# Nanobody mutations against a bacterial alpha/beta fold hydrolase

The target is a bacterial alpha/beta fold hydrolase.

Target sequence: MKLFARHLGSAHARPVLIMHGLFGSSDNWMRIGKALGEKYSVYLLDLRNHGNSPHSETHTYPAMTEDVREFLNDHGIDQATLIGHSMGGKVAMLLAQQYPHKVQKLVVVDVAPKVYSTAFFEQLLSALLSLDLSRLRSRQDADAQLASRIPNSVIRNFLLKNLARDEEGRFYWRANLPVLYRSLREIGDTIPEGEPFTGPTLFIRGGNSPYIQPEDEPLLRSRFPTAEIVTIPGAGHWVHYEAPEAFLRVVENFLESRVPGASE

Starting nanobody, numbered sequentially along the chain: DVQLVESGGGLVQPGGSLRLSCVASGFNFKESFMGWVRQAPGKGLEWVSWIWSPSFIAYADSVKGRFAISRDNAKNTLYLQMNRLKPEDTAVYYCARGEFMFLSLNYAGQGTQVTVSS

This is the structural model for those sequences.
């Protein structure tokens, strides 16, 4: 399907694609994208069922990976660097495995190619889907209705960025919440196995995040033999939001570095 | 400073019960989601249960129907009632505070040992 993207920087610079996580969009990456746009042609994608991209009943890693491959072809991009966070990190890893010649460098933010529990997201989606959008008077009304179930206002404000109005002023979810709810097993699942991706690879973990554990390192190395693993102290799962300067420094250093053994 | 202090572990026979407690300080407990993770000998971390509010609770499949999580926001205390304990439940149990929708071990306590054996 045709994905929505925000483009930053010169179209003639080396291309970088950034893919958000569950409930996110290209908006979440604007600060990072602007900084990288000083040297790179940056595309901030909205993956299917998110942001301004189309909705579909299918929400699987193979399907999302084919969307990104289609995007590369439609934009005449022969090879790009990929930066993927969480769900978007799994898309990026699968793309690198299936189409290694399309991937210059791979950056995976705070996710491993393994199964994760979706119980938290199941409850989160249940709470959001409990809202009767036809009876909402305002965003503040939605916030108030969620407060007893989700008592943290910062999290409610983040989630409610997905609440929008159509041309008739009716509320709708930009994220396709019913499909995401039915697809939670696929979202939490590992990605299909394939040939190891031998290109330059960086895993960035938040020091406070449980998403990449020390016992995951053999798995990372087997799938991505050249992987470097960098921990950003004090950051949780949303590394780029919680420690943007440290995140940028790590990414920029990696993007500027030469691949070991790739040049003489 | 964030502090989480677990208690209530011990040695119990299969089929027995224990109640774990976690006293919290140094943060807004009532607005935080809280949970229990465990580490069995030779295994990685396994989430057990978490709670944000009475209508926002989850359990791992391995403990559903046997364990019950609760909290007392007036006492800044998290609980885990563990019933019909099995040898597979033997682990160190950690109380943890959530960060951006996920439990964080950097905000976990020192843990309490639960041993289930005959």
């Amino acid at each position: 399907m045709k994905l929505f993207a925000r483009h930053l920087g010169s179209a003639h610079a080396r291309p970088v694609l950034i893919m958000h996580g569950l409930f996110g969009s290209s908006d979440n990456w604007m600060r990072i994208g602007k900084a990288l746009g000083e040297k790179y042609s940056v595309y901030l994608l909205d993956l299917r069922n998110h942001g301004n991209s189309p909705h579909s009943e299918t929400h699987t890693y193979p399907a999302m990976t084919e969307d990104v491959r289609e995007f590369l072809n439609d934009h005449g991009i022969d090879q790009a660097t990929l930066i993927g966070h969480s769900m978007g990190g799994k898309v990026a890893m699968l793309l690198a495995q299936q189409y290694p010649h399309k991937v210059q460098k791979l950056v995976v933010v705070d996710v491993a190619p393994k199964v994760y529990s979706t119980a938290f997201f199941e409850q989160l989606l249940s709470a959001l889907l409990s809202l009767d959008l036809s009876r909402l008077r305002s965003r503040q009304d939605a916030d108030a209705q969620l407060a007893s179930r989700i008592p943290n206002s910062v999290i409610r404000n983040f989630l409610l960025k997905n609440l929008a109005r159509d041309e008739e002023g009716r509320f709708y979810w930009r994220a396709n919440l019913p499909v995401l709810y039915r697809s939670l097993r696929e979202i939490g699942d590992t990605i299909p196995e394939g040939e190891p991706f031998t290109g330059p690879t960086l895993f960035i973990r938040g020091g406070n995040s449980p998403y990449i554990q020390p016992e995951d390192e053999p798995l990372l190395r087997s799938r991505f033999p050249t992987a470097e693993i960098v921990t950003i102290p004090g950051a949780g799962h949303w590394v780029h939001y919680e420690a943007p300067e440290a995140f940028l420094r790590v990414v920029e250093n990696f993007l500027e570095s030469r691949v070991p053994g790739a040049s003489e | 400073d964030v502090q989480l202090v677990e208690s209530g572990g011990g040695l119990v026979q299969p089929g027995g019960s224990l109640r774990l407690s976690c006293v919290a300080s140094g943060f807004n407990f009532k607005e935080s989601f809280m949970g229990w993770v465990r580490q069995a000998p030779g295994k990685g971390l396994e989430w057990v249960s978490w709670i944000w509010s009475p209508s926002f609770i989850a359990y791992a499949d391995s403990v559903k129907g046997r364990f019950a999580i609760s909290r007392d926001n007036a006492k800044n205390t998290l609980y885990l009632q563990m019933n019909r304990l099995k040898p597979e439940d033997t682990a160190v149990y950690y109380c943890a505070r959530g960060e951006f929708m996920f439990l964080s071990l950097n905000y976990a306590g020192q843990g309490t040992q639960v041993t289930v054996s005959s």

Every structure and outcome here is a computed prediction, and nothing comes from measurement.

## The binder's 50s segment and CDR3 loop

Round 1. What follows from mutating binder isoleucine 57 to threonine and glutamate 99 to asparagine?

Prediction: Predicted affinity decreases. In the starting design, Ile57 makes a backbone hydrogen bond to target Gln123, while Glu99 rests against target Asn208, near the like-charged Glu242. Removing that charge could ease repulsion, yet the variant has no reliable placement, and the effects of the two mutations cannot be separated.

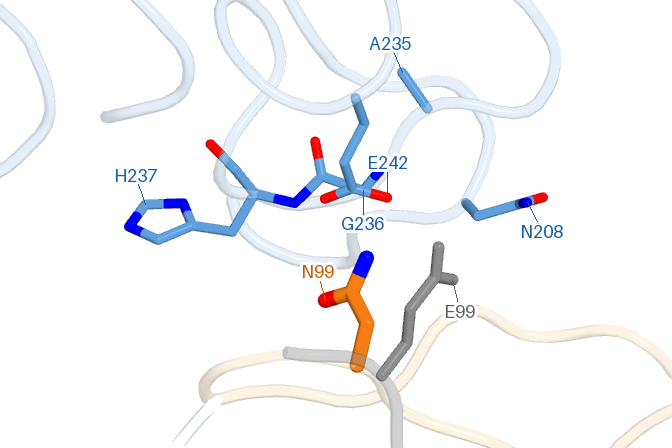
Glutamate 99 to asparagine near target Asn208 and Glu242, with the old side chain gray, the new one orange and target residues blue. Each close-up shows one of several predicted models, with close polar atoms joined by dashes; the discussion ignores those that don't recur across predictions.

Round 2. How does mutating binder isoleucine 57 to glutamate fare?

Prediction: It is expected to hurt. Glutamate could in principle keep the backbone bond to target Gln123, so that contact does not explain why the binding mode becomes uncertain.

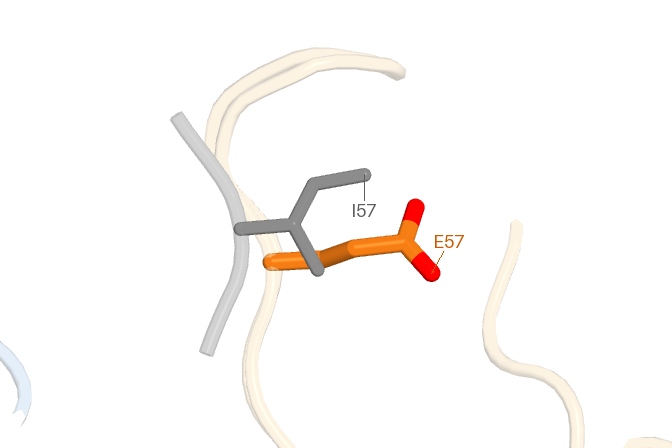
Isoleucine 57 to glutamate, with no target residue close enough to draw.

Round 3. What about binder tryptophan 50 to glutamate?

Prediction: The mutation is predicted to be damaging. Trp50 lies against target Ala119, Phe120 and Gln123, and no dependable complex emerges with glutamate. A carboxylate probably makes a poor cover for this largely nonpolar stretch of helix.

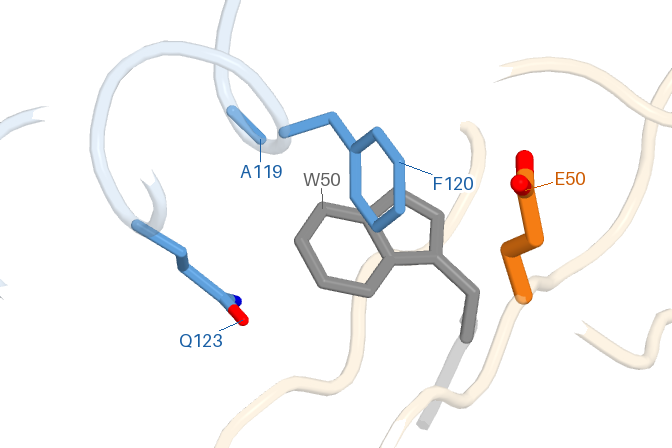
Tryptophan 50 to glutamate beside target Ala119, Phe120 and Gln123.

Round 4. What happens on mutating binder isoleucine 57 to phenylalanine and phenylalanine 102 to asparagine?

Prediction: Together they decrease predicted affinity. Phe102 meets the rings of target Tyr211 and His237, which a small amide may cover poorly. The variant's position is unresolved, however, and either mutation could be responsible.

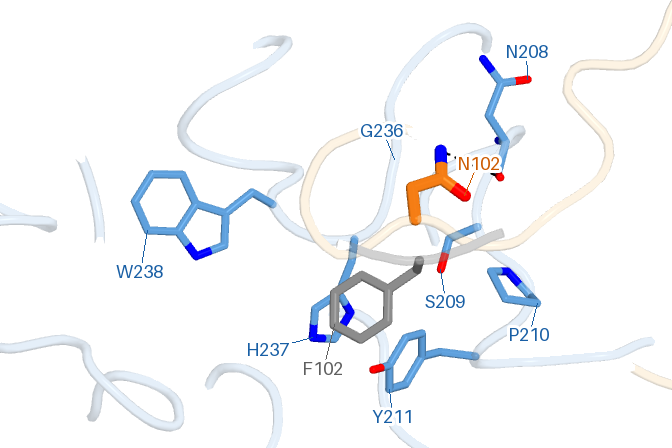
Phenylalanine 102 to asparagine near target Tyr211 and His237.

Round 5. With the start still the incumbent, what comes of mutating binder phenylalanine 102 to tyrosine and tyrosine 107 to histidine?

Prediction: Predicted affinity increases, and both mutations are carried forward. Tyr102 keeps target His237 and trades Tyr211 for Asn208, Ser209, Pro210 and Gly236, loop residues that may suit a ring with a polar tip. Position 107 loses its glancing contact with target Asn208, while binder Phe100 gains target Phe158. Neither mutation can take sole credit.

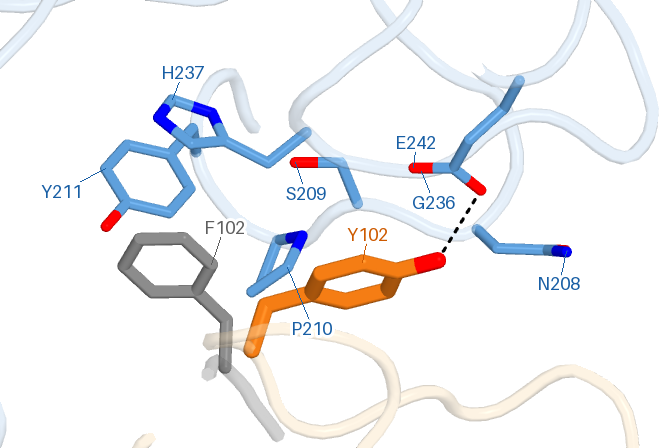
Phenylalanine 102 to tyrosine among target Asn208, Pro210 and His237.

## Around target Phe120

Round 6. What is the effect of mutating binder tryptophan 50 to glutamate and phenylalanine 56 to methionine?

Prediction: Predicted affinity decreases sharply. Glu50 retains only target Phe120. Met56 reaches target Ala127 but gives up Phe120 and Ile150, and binder Phe33 also leaves Phe120, for target Ile155. Removing both rings seems to open the aromatic enclosure around Phe120.

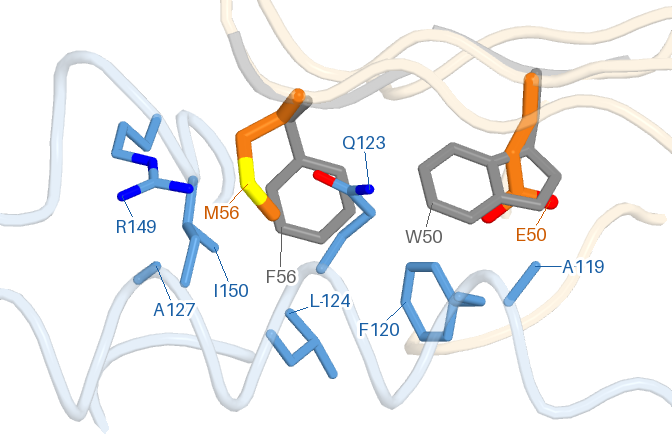
Tryptophan 50 to glutamate and phenylalanine 56 to methionine around target Phe120 and Gln123.

Round 7. What if binder phenylalanine 33 to isoleucine accompanies phenylalanine 56 to methionine?

Prediction: This pair is expected to hurt greatly. Both original rings touch target Phe120, and the variant cannot be placed with confidence. The replacements remain hydrophobic, suggesting that ring shape matters at one or both positions.

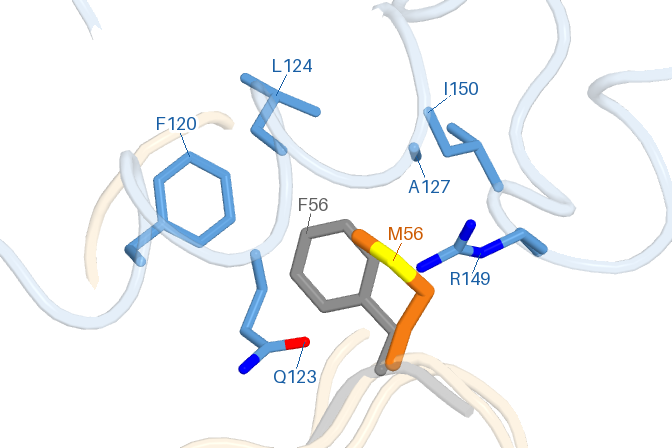
Phenylalanine 56 to methionine near target Phe120, Leu124 and Ile150.

Round 8. How does the binder respond to mutating tryptophan 50 to tyrosine and tyrosine 102 to arginine?

Prediction: The combination is predicted to be damaging. The smaller Tyr50 only grazes target Phe120 and loses Ala119 and Gln123. Arg102 contacts target Pro210 and Tyr211 in place of tyrosine's broader footprint. Reduced coverage at either site could account for the result.

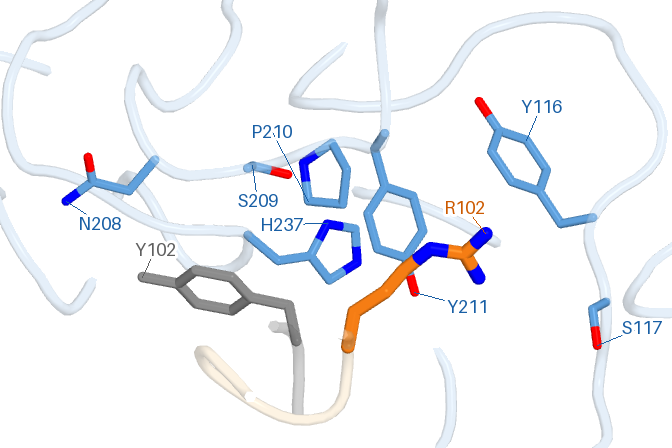
Tyrosine 102 to arginine beside target Pro210 and Tyr211.

Round 9. The incumbent still dates from round 5; what does mutating its methionine 101 to glycine do?

Prediction: It is expected to help, and Gly101 is kept. Met101 sits against target Phe120 and Phe121, whereas glycine hardly reaches Phe120. However, binder Phe100 now touches target Phe121 and makes a backbone hydrogen bond to Tyr211, and binder Glu99 bonds to the backbone of target His237. Glycine's small size and flexibility may let the loop settle, outweighing the contacts lost elsewhere with target Gln123, Phe158 and Ser209.

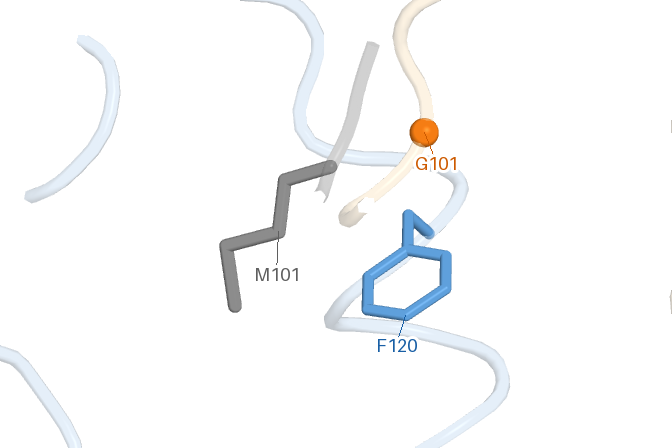
Methionine 101 to glycine near target Phe120, with the binders superimposed.

Round 10. What results from mutating binder serine 55 to threonine and phenylalanine 100 to methionine?

Prediction: The pair is predicted to be advantageous and joins the incumbent. Thr55 keeps the backbone hydrogen bond to target Arg149 and adds packing against it. Met100 preserves contact with target Phe120, Phe121, Tyr211, His237 and Trp238, though the bond to Tyr211 disappears. Binder Trp50 also regains target Gln123. Improved packing is plausible, but this round cannot divide the credit.

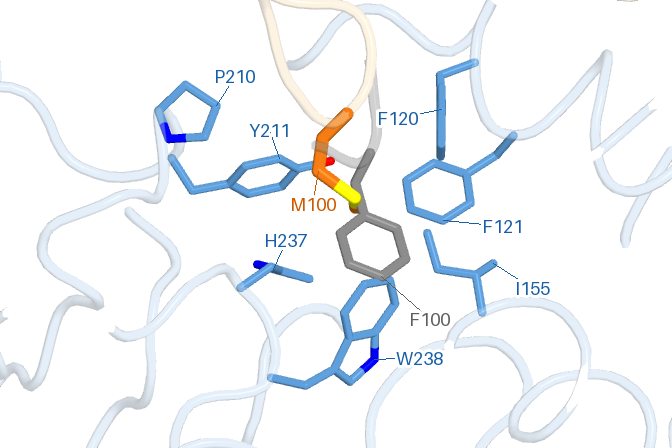
Phenylalanine 100 to methionine among target Phe120, Phe121, Tyr211 and Trp238.

## The target surface around Arg149 and Pro151

Round 11. What happens on mutating binder tryptophan 52 to glutamine?

Prediction: A large decrease in predicted affinity follows. Trp52 bridges target Phe120 and the stretch comprising Ile150, Pro151, Asn152 and Ile155. Glutamine yields no trustworthy arrangement, probably because it cannot replace that broad, mostly nonpolar surface.

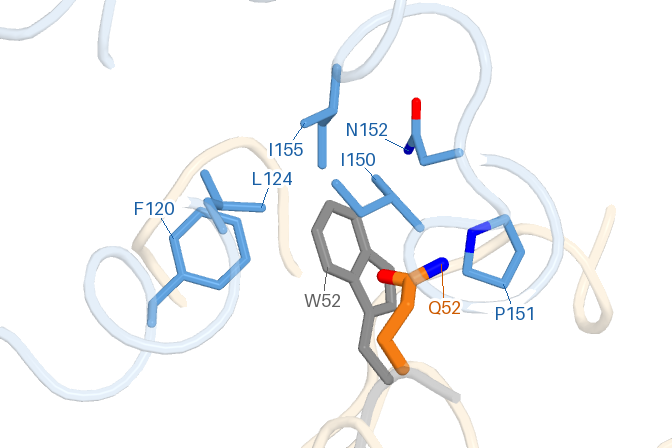
Tryptophan 52 to glutamine near target Phe120, Pro151 and Ile155.

Round 12. And binder serine 53 to aspartate, with phenylalanine 56 to tyrosine?

Prediction: These are predicted to be very damaging. Ser53 hydrogen-bonds to the backbone of target Ser148 and Arg149, while Phe56 nestles against target Phe120, Gln123, Leu124 and Ile150. Aspartate lacks serine's donor hydroxyl, and tyrosine brings a polar tip to a greasy site. With the variant's geometry uncertain, either explanation is possible.

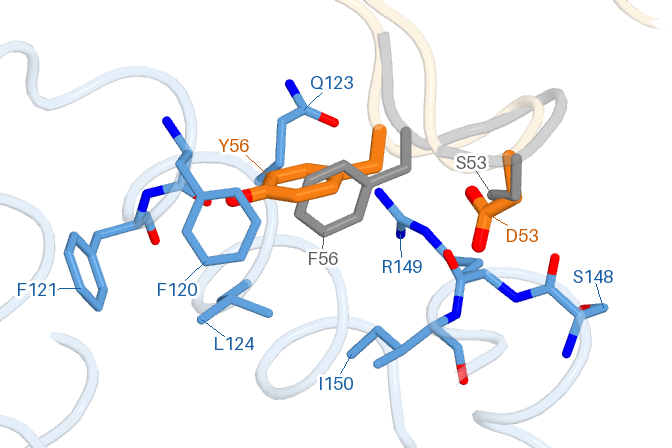
Serine 53 to aspartate and phenylalanine 56 to tyrosine, overlaid near target Phe120, Ser148 and Arg149.

## The target's aromatic cluster and adjoining helix

Round 13. What comes of mutating binder glycine 101 to phenylalanine and tyrosine 102 to glycine?

Prediction: Predicted affinity decreases steeply. In the incumbent, Tyr102 lies against target Tyr116, Pro210 and Tyr211 and bonds to the backbone of Ser117; Gly102 merely brushes target Phe120. Phe101 picks up target Phe120, Ile155, Phe158 and Trp238, but the binder shifts, and its Met100 loses target Phe120, Phe121 and Tyr211. The new ring apparently cannot repay these losses.

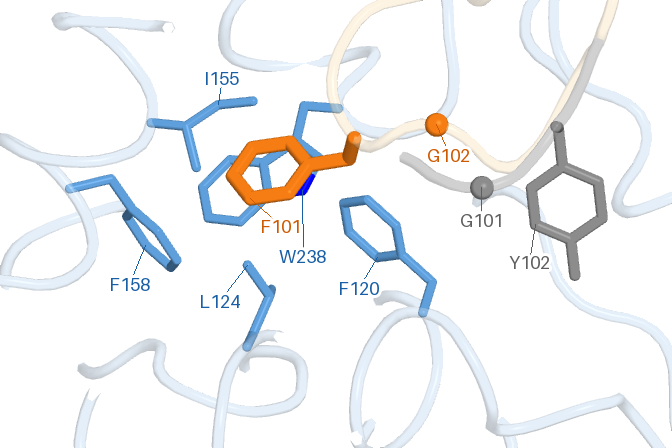
Glycine 101 to phenylalanine and tyrosine 102 to glycine, overlaid near target Phe120, Phe158 and Trp238.

Round 14. How do binder lysine 30 to aspartate and phenylalanine 56 to asparagine fare together?

Prediction: They are expected to hurt badly. Lys30 only skims target Pro151, so losing Phe56's hydrophobic packing seems the likelier cause. No well-defined complex emerges, though, and the charge reversal may contribute.

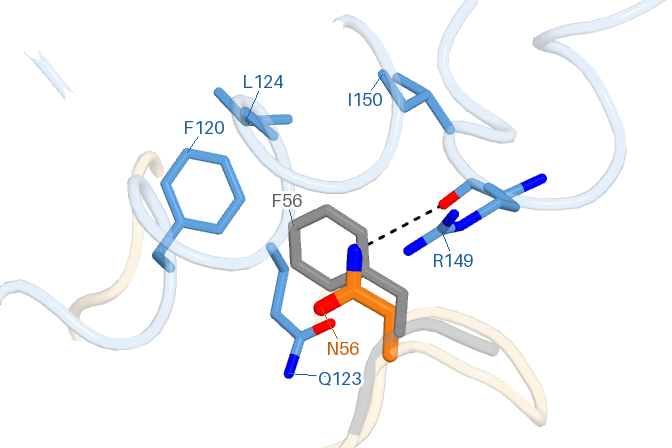
Phenylalanine 56 to asparagine near target Phe120, Leu124 and Ile150.

Round 15. What is the effect of returning binder methionine 100 to phenylalanine, keeping Thr55?

Prediction: The reversal decreases predicted affinity. Phe100 touches the same target residues as methionine, adds Ile155 and restores the backbone bond to Tyr211, so the contacts do not explain the outcome. Flexible methionine may simply fit more comfortably among the target's rings.

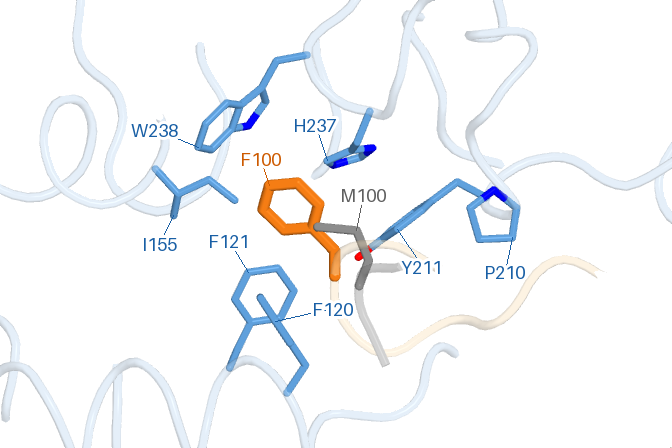
Methionine 100 to phenylalanine among target Phe121, Ile155, Tyr211 and Trp238.

Round 16. What does binder phenylalanine 56 to glutamine do alone?

Prediction: It is predicted to be severely damaging. Without the ring against target Phe120, Gln123, Leu124 and Ile150, the binder finds no convincing placement. This single mutation isolates position 56 and suggests that a polar amide is ill suited to the patch.

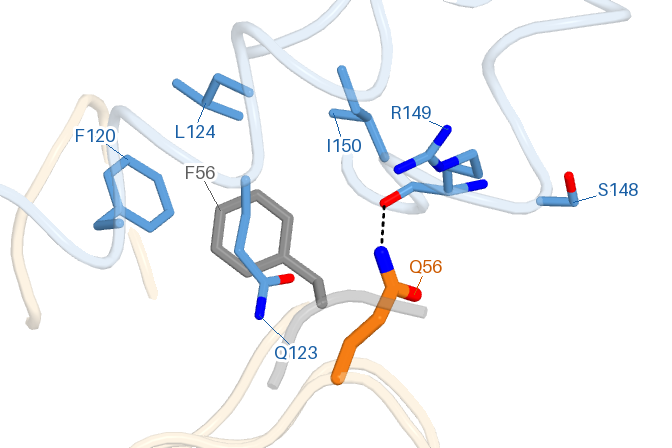
Phenylalanine 56 to glutamine beside target Phe120, Gln123, Leu124 and Ile150.

## What this target wants from a binder

The best design is the incumbent from round 10, with far higher predicted affinity than the start. It carries Thr55, Met100, Gly101, Tyr102 and His107.

Final sequence: DVQLVESGGGLVQPGGSLRLSCVASGFNFKESFMGWVRQAPGKGLEWVSWIWSPTFIAYADSVKGRFAISRDNAKNTLYLQMNRLKPEDTAVYYCARGEMGYLSLNHAGQGTQVTVSS

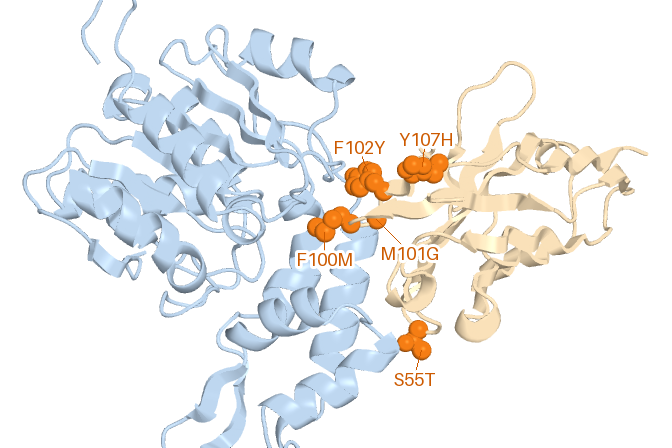
The whole final complex, with the target pale blue, the binder pale orange and side chains that differ from the start as orange spheres.

The predictions favor surrounding target Phe120 with the binder's aromatic Phe33, Trp50, Trp52 and Phe56, with single mutations supporting the last three. Beside target Arg149, they favor a design with small hydroxyl residues at binder positions 53 and 55, although neither is tested alone.

In the binder's CDR3 loop, they prefer methionine to phenylalanine at 100, amid the target's rings, and glycine to methionine at 101. Tyrosine at 102 supplies packing and a hydrogen bond to the target's loops, though its benefit is never separated from that of binder His107.

They argue against charged or amide side chains at binder positions 50, 52 and 56, glutamate at 57, and moving the aromatic ring from 102 to 101. Extra contacts alone do not guarantee higher predicted affinity.